# A nanobody against Drosophila PLK4

The target was the cryptic POLO box 1 (CPB1) domain of the serine/threonine-protein kinase PLK4 from Drosophila melanogaster.

Target sequence: EDRISVPPLNTKRLLPTRYKTKNAIMSILRNGEVVLEFLKFRPTYNEDRINDICRISDDGQRIIIYQPDPGRGLPVREQPPDLQIPSGDCVYNYDNLPSKHWKKYIYGARFVGLVKSK

Starting nanobody, numbered sequentially like the target: DVQLVESGGGLVQAGGSLRLSCAASGFTSRNNIEYWGRQAPGKGREWVSFIIWKDGYIAYASSVKGRFTISRDNAKNTLYLQMNNLKPEDTALYYCAKIELFRSGLKRSWGQGTQVTVSS

Co-folded model of the target and the binder:
């Protein structure tokens, strides 16, 4: 398979929201961007920490994926962390998203689909 | 094929200010990210600030927040970094980058950098 299994997501006309699951916190920001905070339990902190962040533009075309604090993660707050671009290599477009990141995008697309269906 | 040229670096005393410019030439996408990074001697590259053209989103690294301001002049196709209250720790080669999204792909362009040296 040389392309991702879902079409580009879009958040057109969706209101901002934030939804926590066991493994991720998923948000639609005021500007329509989708932020996925993927969680990992860290015994040192005795809590779940943000291990990976995936931020997707409102039209689903620009994707930014990075680890905000490798090895430690970031604490969960009431809002997503401010966006970082640690290097230009963490920015992708939909058509060239590496397969190792497809599951993250699919989580975002499914989240947006659920928001639309309610 | 965007070409990026940085200027405005130099030697400045601590507490001083500099404004860096990054002039872009050639074709550019309206869907892009403009980015300032820096590399200090003996250290890895560090992001400083970026702007996302589509919605004007601006972010800063925590080490420069409140002191540096990113901006651009669309008519001159030039990105700026206003650096105030400079510290010796800000000494680095500063470079700009542009990440452009086209329908057919993604293009990354980098400048050569401009040296900023802050004396105590």
């Amino acid at each position: 398979e040389d392309r991702i299994s879902v079409p580009p997501l879009n958040t057109k006309r969706l209101l901002p929201t934030r939804y926590k699951t066991k493994n991720a916190i998923m948000s639609i920001l005021r500007n329509g961007e989708v932020v996925l905070e993927f969680l990992k339990f860290r015994p040192t902190y005795n809590e779940d920490r943000i291990n990976d962040i995936c931020r997707i533009s409102d039209d689903g075309q620009r994707i930014i994926i990075y680890q905000p604090d490798p090895g430690r993660g970031l604490p969960v707050r009431e809002q997503p962390p401010d966006l970082q671009i640690p290097s230009g290599d963490c920015v992708y477009n939909y058509d060239n998203l590496p397969s190792k990141h497809w599951k993250k995008y699919i989580y975002g697309a499914r989240f947006v689909g659920l928001v639309k269906s309610k | 094929d965007v070409q990026l040229v940085e200027s405005g670096g130099g030697l400045v005393q601590a507490g001083g200010s500099l404004r860096l410019s990054c002039a872009a030439s050639g074709f550019t996408s309206r869907n892009n990210i403009e980015y300032w990074g820096r590399q200090a001697p003996g250290k890895g590259r560090e992001w400083v600030s970026f702007i996302i053209w589509k919605d004007g989103y601006i972010a800063y690294a925590s080490s420069v927040k409140g002191r540096f301001t990113i901006s651009r002049d669309n008519a001159k196709n030039t990105l700026y970094l206003q650096m105030n209250n400079l510290k010796p720790e800000d000494t680095a080669l500063y470079y700009c980058a542009k990440i452009e999204l086209f329908r057919s792909g993604l293009k990354r362009s980098w400048g050569q950098g401009t040296q900023v040296t802050v004396s105590s």

Every structure and binding outcome here was computed, and none came from an assay.

## Side chains of CDR2 and CDR1

The first step, D55H in CDR2, was predicted to be strongly unfavorable for binding. The aspartate had sat near a like charge, target E33, so you might have expected its removal to help. With histidine, however, the binder could not be placed reliably on the target, which left no trustworthy contacts to explain the loss. The starting design remained the running best.

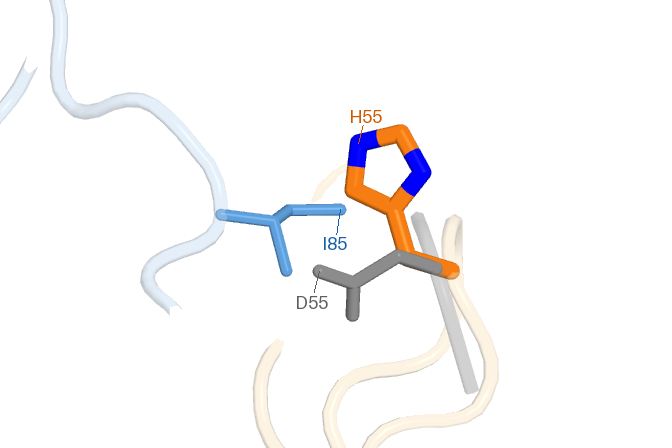
D55H near target I85, with the old binder laid onto the new pose, the old side chain in gray, the new one in orange and the target in blue. Each close-up shows one of several predicted models, with close polar atoms joined by dashes; the text counts only contacts that most of the models share.

Next came Y35M in CDR1, and the verdict was a predicted loss in affinity. The tyrosine had rested against target I85 and hydrogen-bonded to the backbone of target P86. Methionine offered neither the ring nor the hydroxyl, which may have been the trouble, although the variant's placement was too uncertain to tell. Y35 stayed.

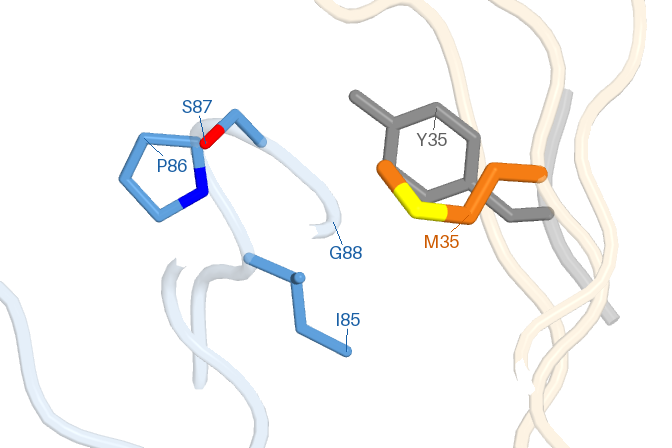
Y35M with target I85, P86, S87 and G88.

For K54Y, back in CDR2, the computed result was a large loss relative to the running best. The lysine had formed a salt bridge with target D59, and the tyrosine variant found no convincing binding position. I would infer that this acidic spot favored a positive partner, which a neutral ring could not be. The lysine was kept.

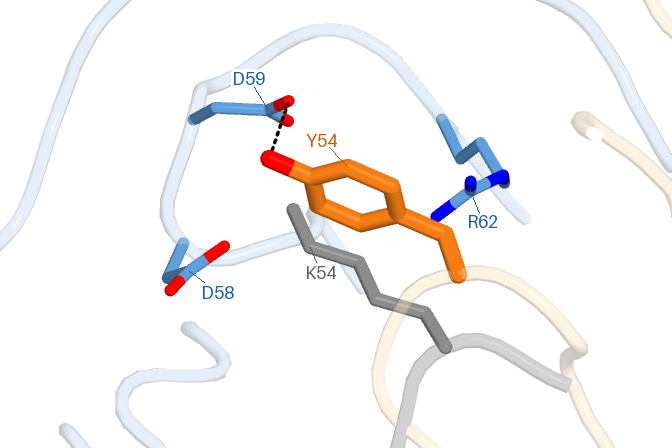
K54Y with target D58, D59 and R62.

## The CDR3 loop

L106V rendered the binder far more potent in the prediction, and it became the running best. The leucine had leaned on target V91 and Y92, whereas the valine lay against Y92 and N93, a little farther along the same strand. Both side chains were hydrophobic, so the gain plausibly came from shape, with the shorter one letting the loop settle more comfortably.

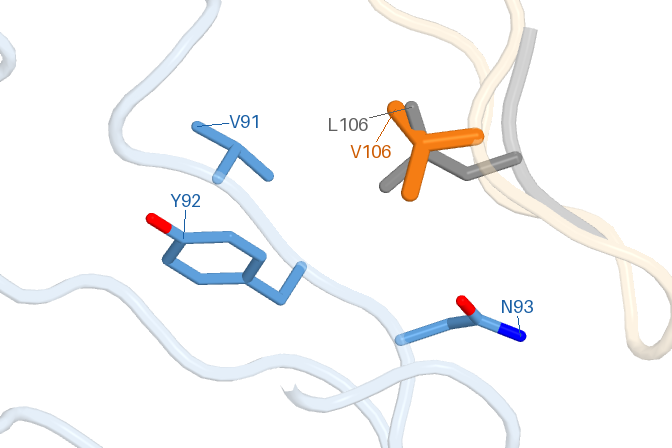
L106V with target V91, Y92 and N93.

Once L101V was added, the modelled interaction strengthened slightly, and this substitution was carried forward too. The leucine had touched target R62, V91 and N93, and the valine kept R62 and N93 while giving up V91. Notice that a contact disappeared and the design still improved. Perhaps a compact side chain simply fitted this space more easily.

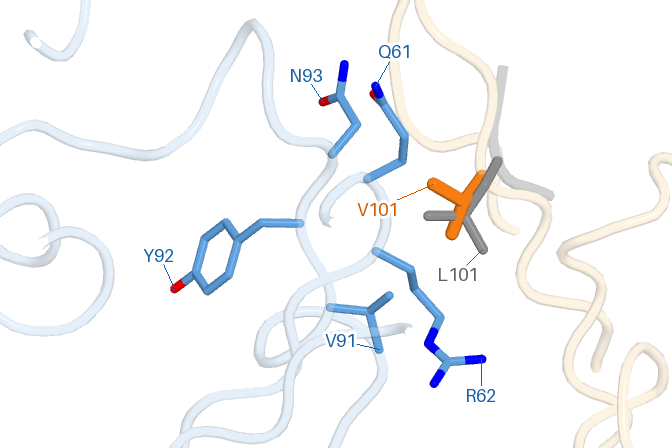
L101V with target Q61, R62, V91, Y92 and N93.

R103P probably impaired binding a little, according to the prediction, and was set aside. The arginine had hydrogen-bonded to target N93 through its backbone, and so did the proline. Elsewhere, binder N31 gained a hydrogen bond to target R62, while binder R108 lost its salt bridge with target D89. The rigid proline ring may have adjusted the loop enough to disturb that pairing.

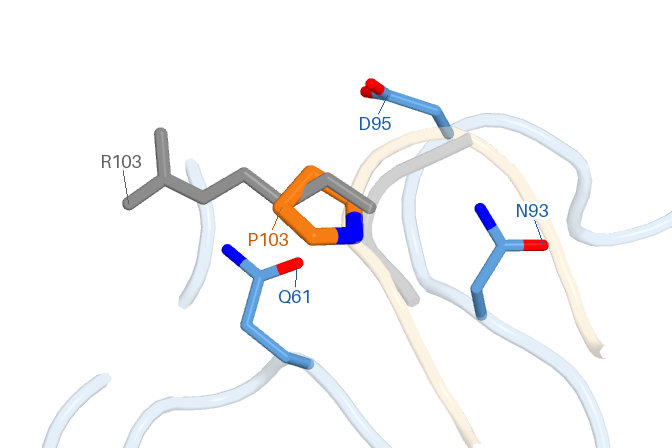
R103P with target Q61, N93 and D95.

## Around the three loops

N31D, in the binder's CDR1, was computed to be favorable for binding and joined the running best. The asparagine had only grazed target D59. The aspartate lay against target R62 and formed a salt bridge with it, while binder I52 lost its contact with that arginine. The side chain had hardly changed in size, so the new negative charge was the likely source of the gain.

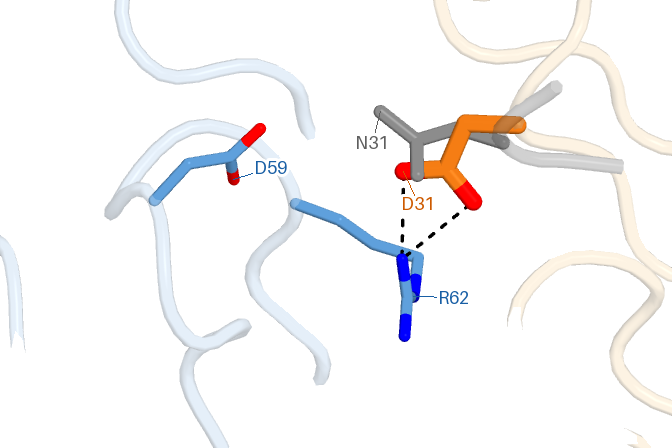
Binder N31D with target D59 and R62.

Variant E100D, in CDR3, showed essentially no change in predicted affinity and was not kept. Neither acid made a lasting contact with the target. Elsewhere, binder I33 met target R62, binder D55 met target N31, and binder D31 drew near the like charge of target D59. Binder Y35 lost its packing against target I85 and its hydrogen bonds to the backbone of I85 and P86. These shifts either offset one another or mattered little.

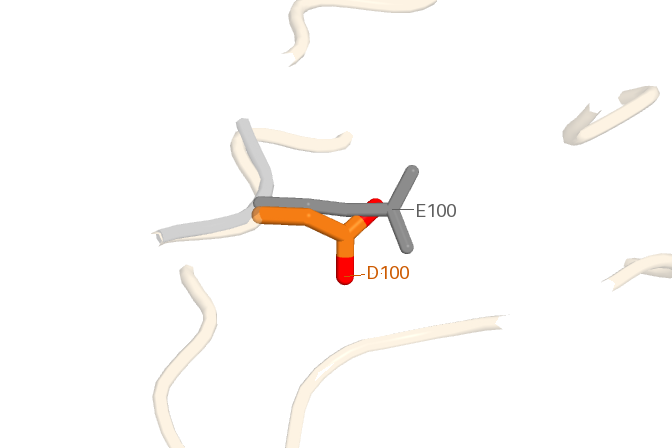
E100D, with no target residue close enough to be drawn.

For Y57Q in CDR2, the predicted result was parity with the running best, so the tyrosine stayed. It had rested on target L83 and hydrogen-bonded to that residue's backbone. The glutamine instead made hydrogen bonds to target E33 and R55, and binder K65, in the framework, lost its salt bridge with target D82. It looked like a roughly even exchange of partners.

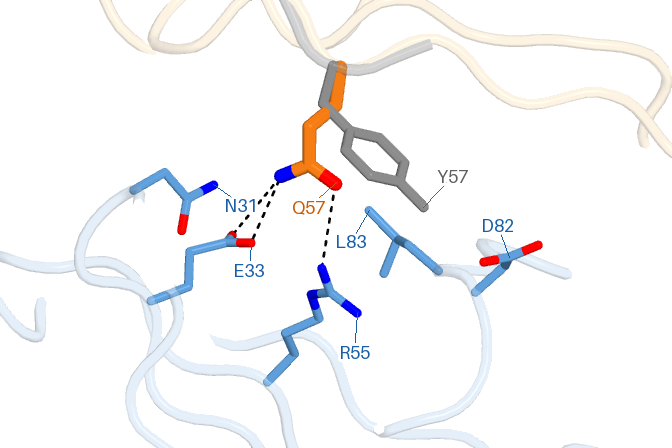
Y57Q with target N31, E33, R55, D82 and L83.

K107Y, in CDR3, left the binder less potent in the prediction and was dropped. Neither side chain engaged the target steadily. Binder I33 and I52 gained contact with target R62, binder D31 approached target D59, and binder Y35 again lost its hold on target I85 and P86. Much the same had happened with E100D at no cost, so the contacts did not explain this loss.

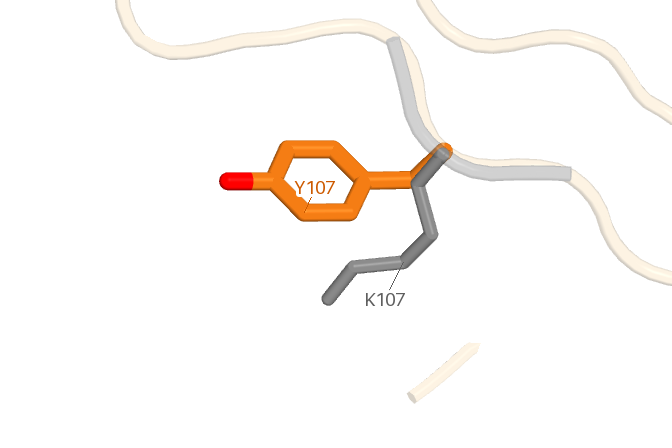
K107Y, with no target residue near enough to be shown.

## CDR2 beside target E33 and R55

Once D55I was introduced, the computed interaction strengthened, giving a new running best. The aspartate had hydrogen-bonded to target N31, but at the price of sitting near the negative charge of target E33. The isoleucine simply packed against E33. Relief of repulsion seemed part of the answer, but remember that histidine had also removed the acid, in the starting design, and fared badly. The aliphatic shape of isoleucine presumably mattered as well.

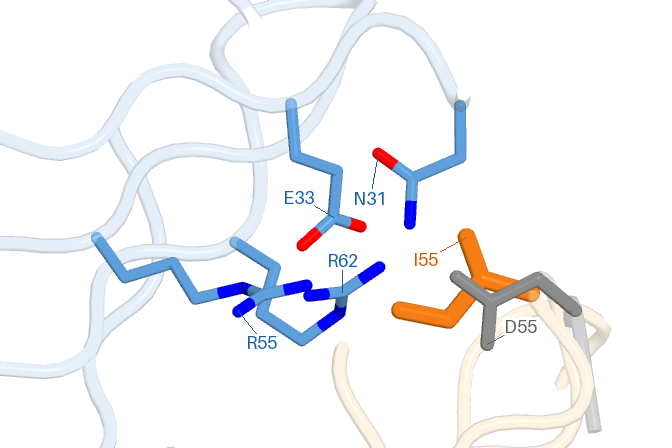
D55I with target N31, E33, R55 and R62.

Y57E probably improved binding, going by the prediction, and was carried forward. The glutamate gave up the tyrosine's contacts with target L83 and formed a salt bridge with target R55, despite lying near target E33. Glutamine, almost the same shape, had reached R55 without any gain, which pointed to the charge as the useful feature. The comparison was imperfect, though, because glutamine had been tried while binder position 55 was still an aspartate.

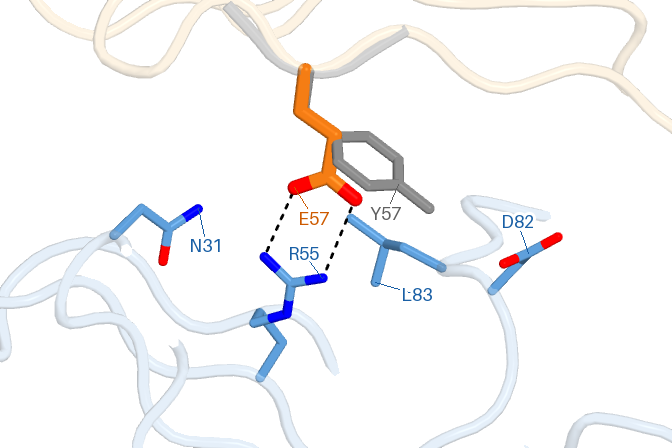
Y57E with target N31, R55, D82 and L83.

## The surroundings of target N96 and R62

S104Q, in CDR3, was predicted to be neutral for binding, and the serine was retained. Its backbone had hydrogen-bonded to target N96, whereas the glutamine only brushed target N93 and N96. Apparently the interface did not depend much on that particular bond.

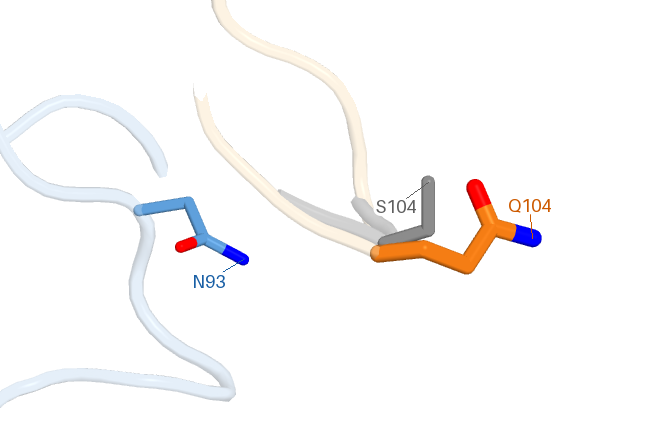
S104Q with target N93.

Variant D31Y, in CDR1, showed a large loss in computed affinity and was discarded. The salt bridge to target R62 vanished, although the tyrosine lay against target S57, D59 and R62 and hydrogen-bonded to D58 and D59. Binder R30 even gained salt bridges with those same acids, and binder I52 reached target L83. Against that, binder I33 lost target V91, and binder Y35 lost its packing and hydrogen bond at target I85. My reading is that the bulky ring both removed a valuable charge pair and unsettled the neighboring packing, and that the new contacts could not compensate.

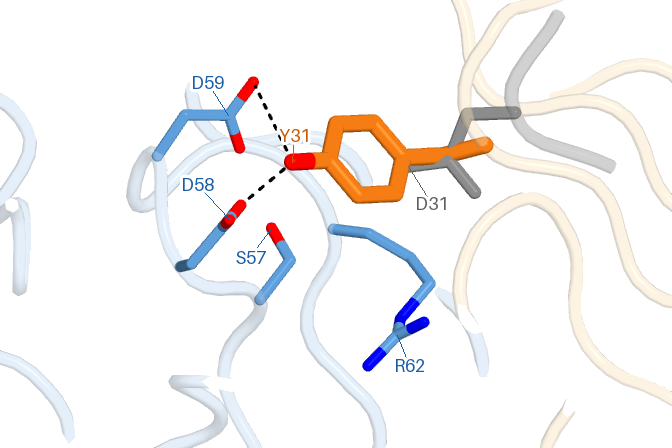
D31Y with target S57, D58, D59 and R62.

For I55E in CDR2, the modelled result was a loss relative to the running best, and the isoleucine stayed. Where isoleucine had rested on target E33, the glutamate touched target N31 and E33 and made a salt bridge with target R62. But it also put a negative charge back beside E33. Meanwhile, binder D31 came near target D59, and binder Y35 lost its hydrogen bond to the backbone of target P86. The renewed repulsion plausibly outweighed the new bridge.

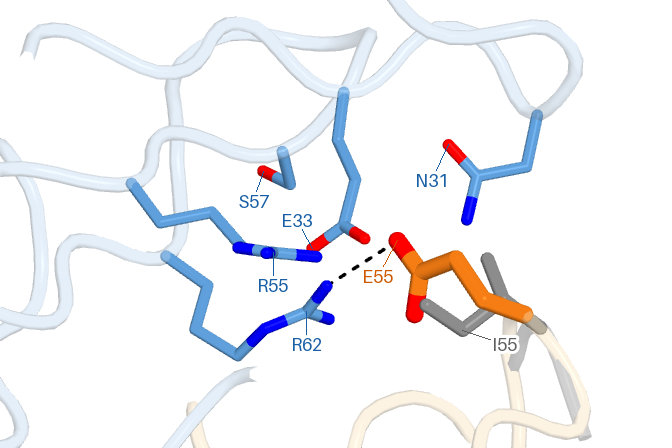
I55E with target N31, E33, R55, S57 and R62.

## The interface as a whole

The best design overall carried N31D/D55I/Y57E/L101V/L106V. It was predicted to bind far better than the starting nanobody, and its interface was modelled with confidence.

Final sequence: DVQLVESGGGLVQAGGSLRLSCAASGFTSRDNIEYWGRQAPGKGREWVSFIIWKIGEIAYASSVKGRFTISRDNAKNTLYLQMNNLKPEDTALYYCAKIEVFRSGVKRSWGQGTQVTVSS

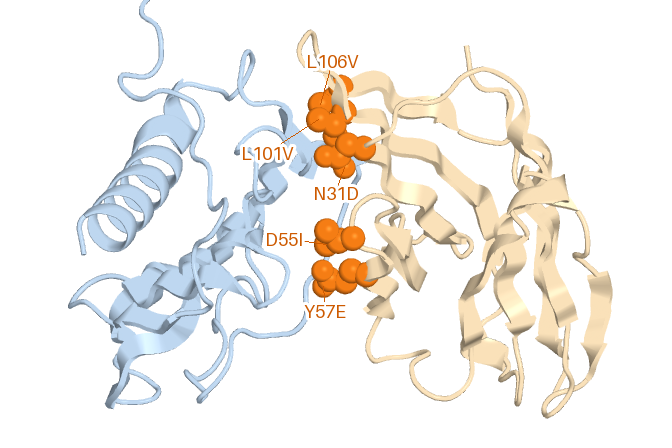
The whole final complex, with the target in pale blue, the binder in pale orange and the side chains that differ from the start as orange spheres.

So what did this target want from a binder? The predictions favored a hydrophobic face over the target stretch from L83 to V91, supplied by binder I33, Y35, W47, F50 and I99. Of these, only Y35 was varied, and tyrosine was preferred to methionine. In CDR3, compact valines beat leucines, by a wide margin at 106 and narrowly at 101, while the backbone of binder residues 102 to 104 hydrogen-bonded to target N93 and N96.

Around that face, the predictions favored matched charges: a small acid at binder 31 for target R62, a glutamate at binder 57 for target R55, and a lysine at binder 54 for target D58 and D59. Binder K65 and R108 paired with target D82 and D89, respectively, though neither was substituted. At binder 55, beside target E33, the best side chain tried was the uncharged, aliphatic isoleucine.

The choices to avoid, by the same predictions, were tyrosine at binder 31, 54 or 107, histidine or an acid at 55, methionine at 35 and, more mildly, proline at 103. They favored a side chain whose size and charge suited its neighbors over one that merely touched more of the target.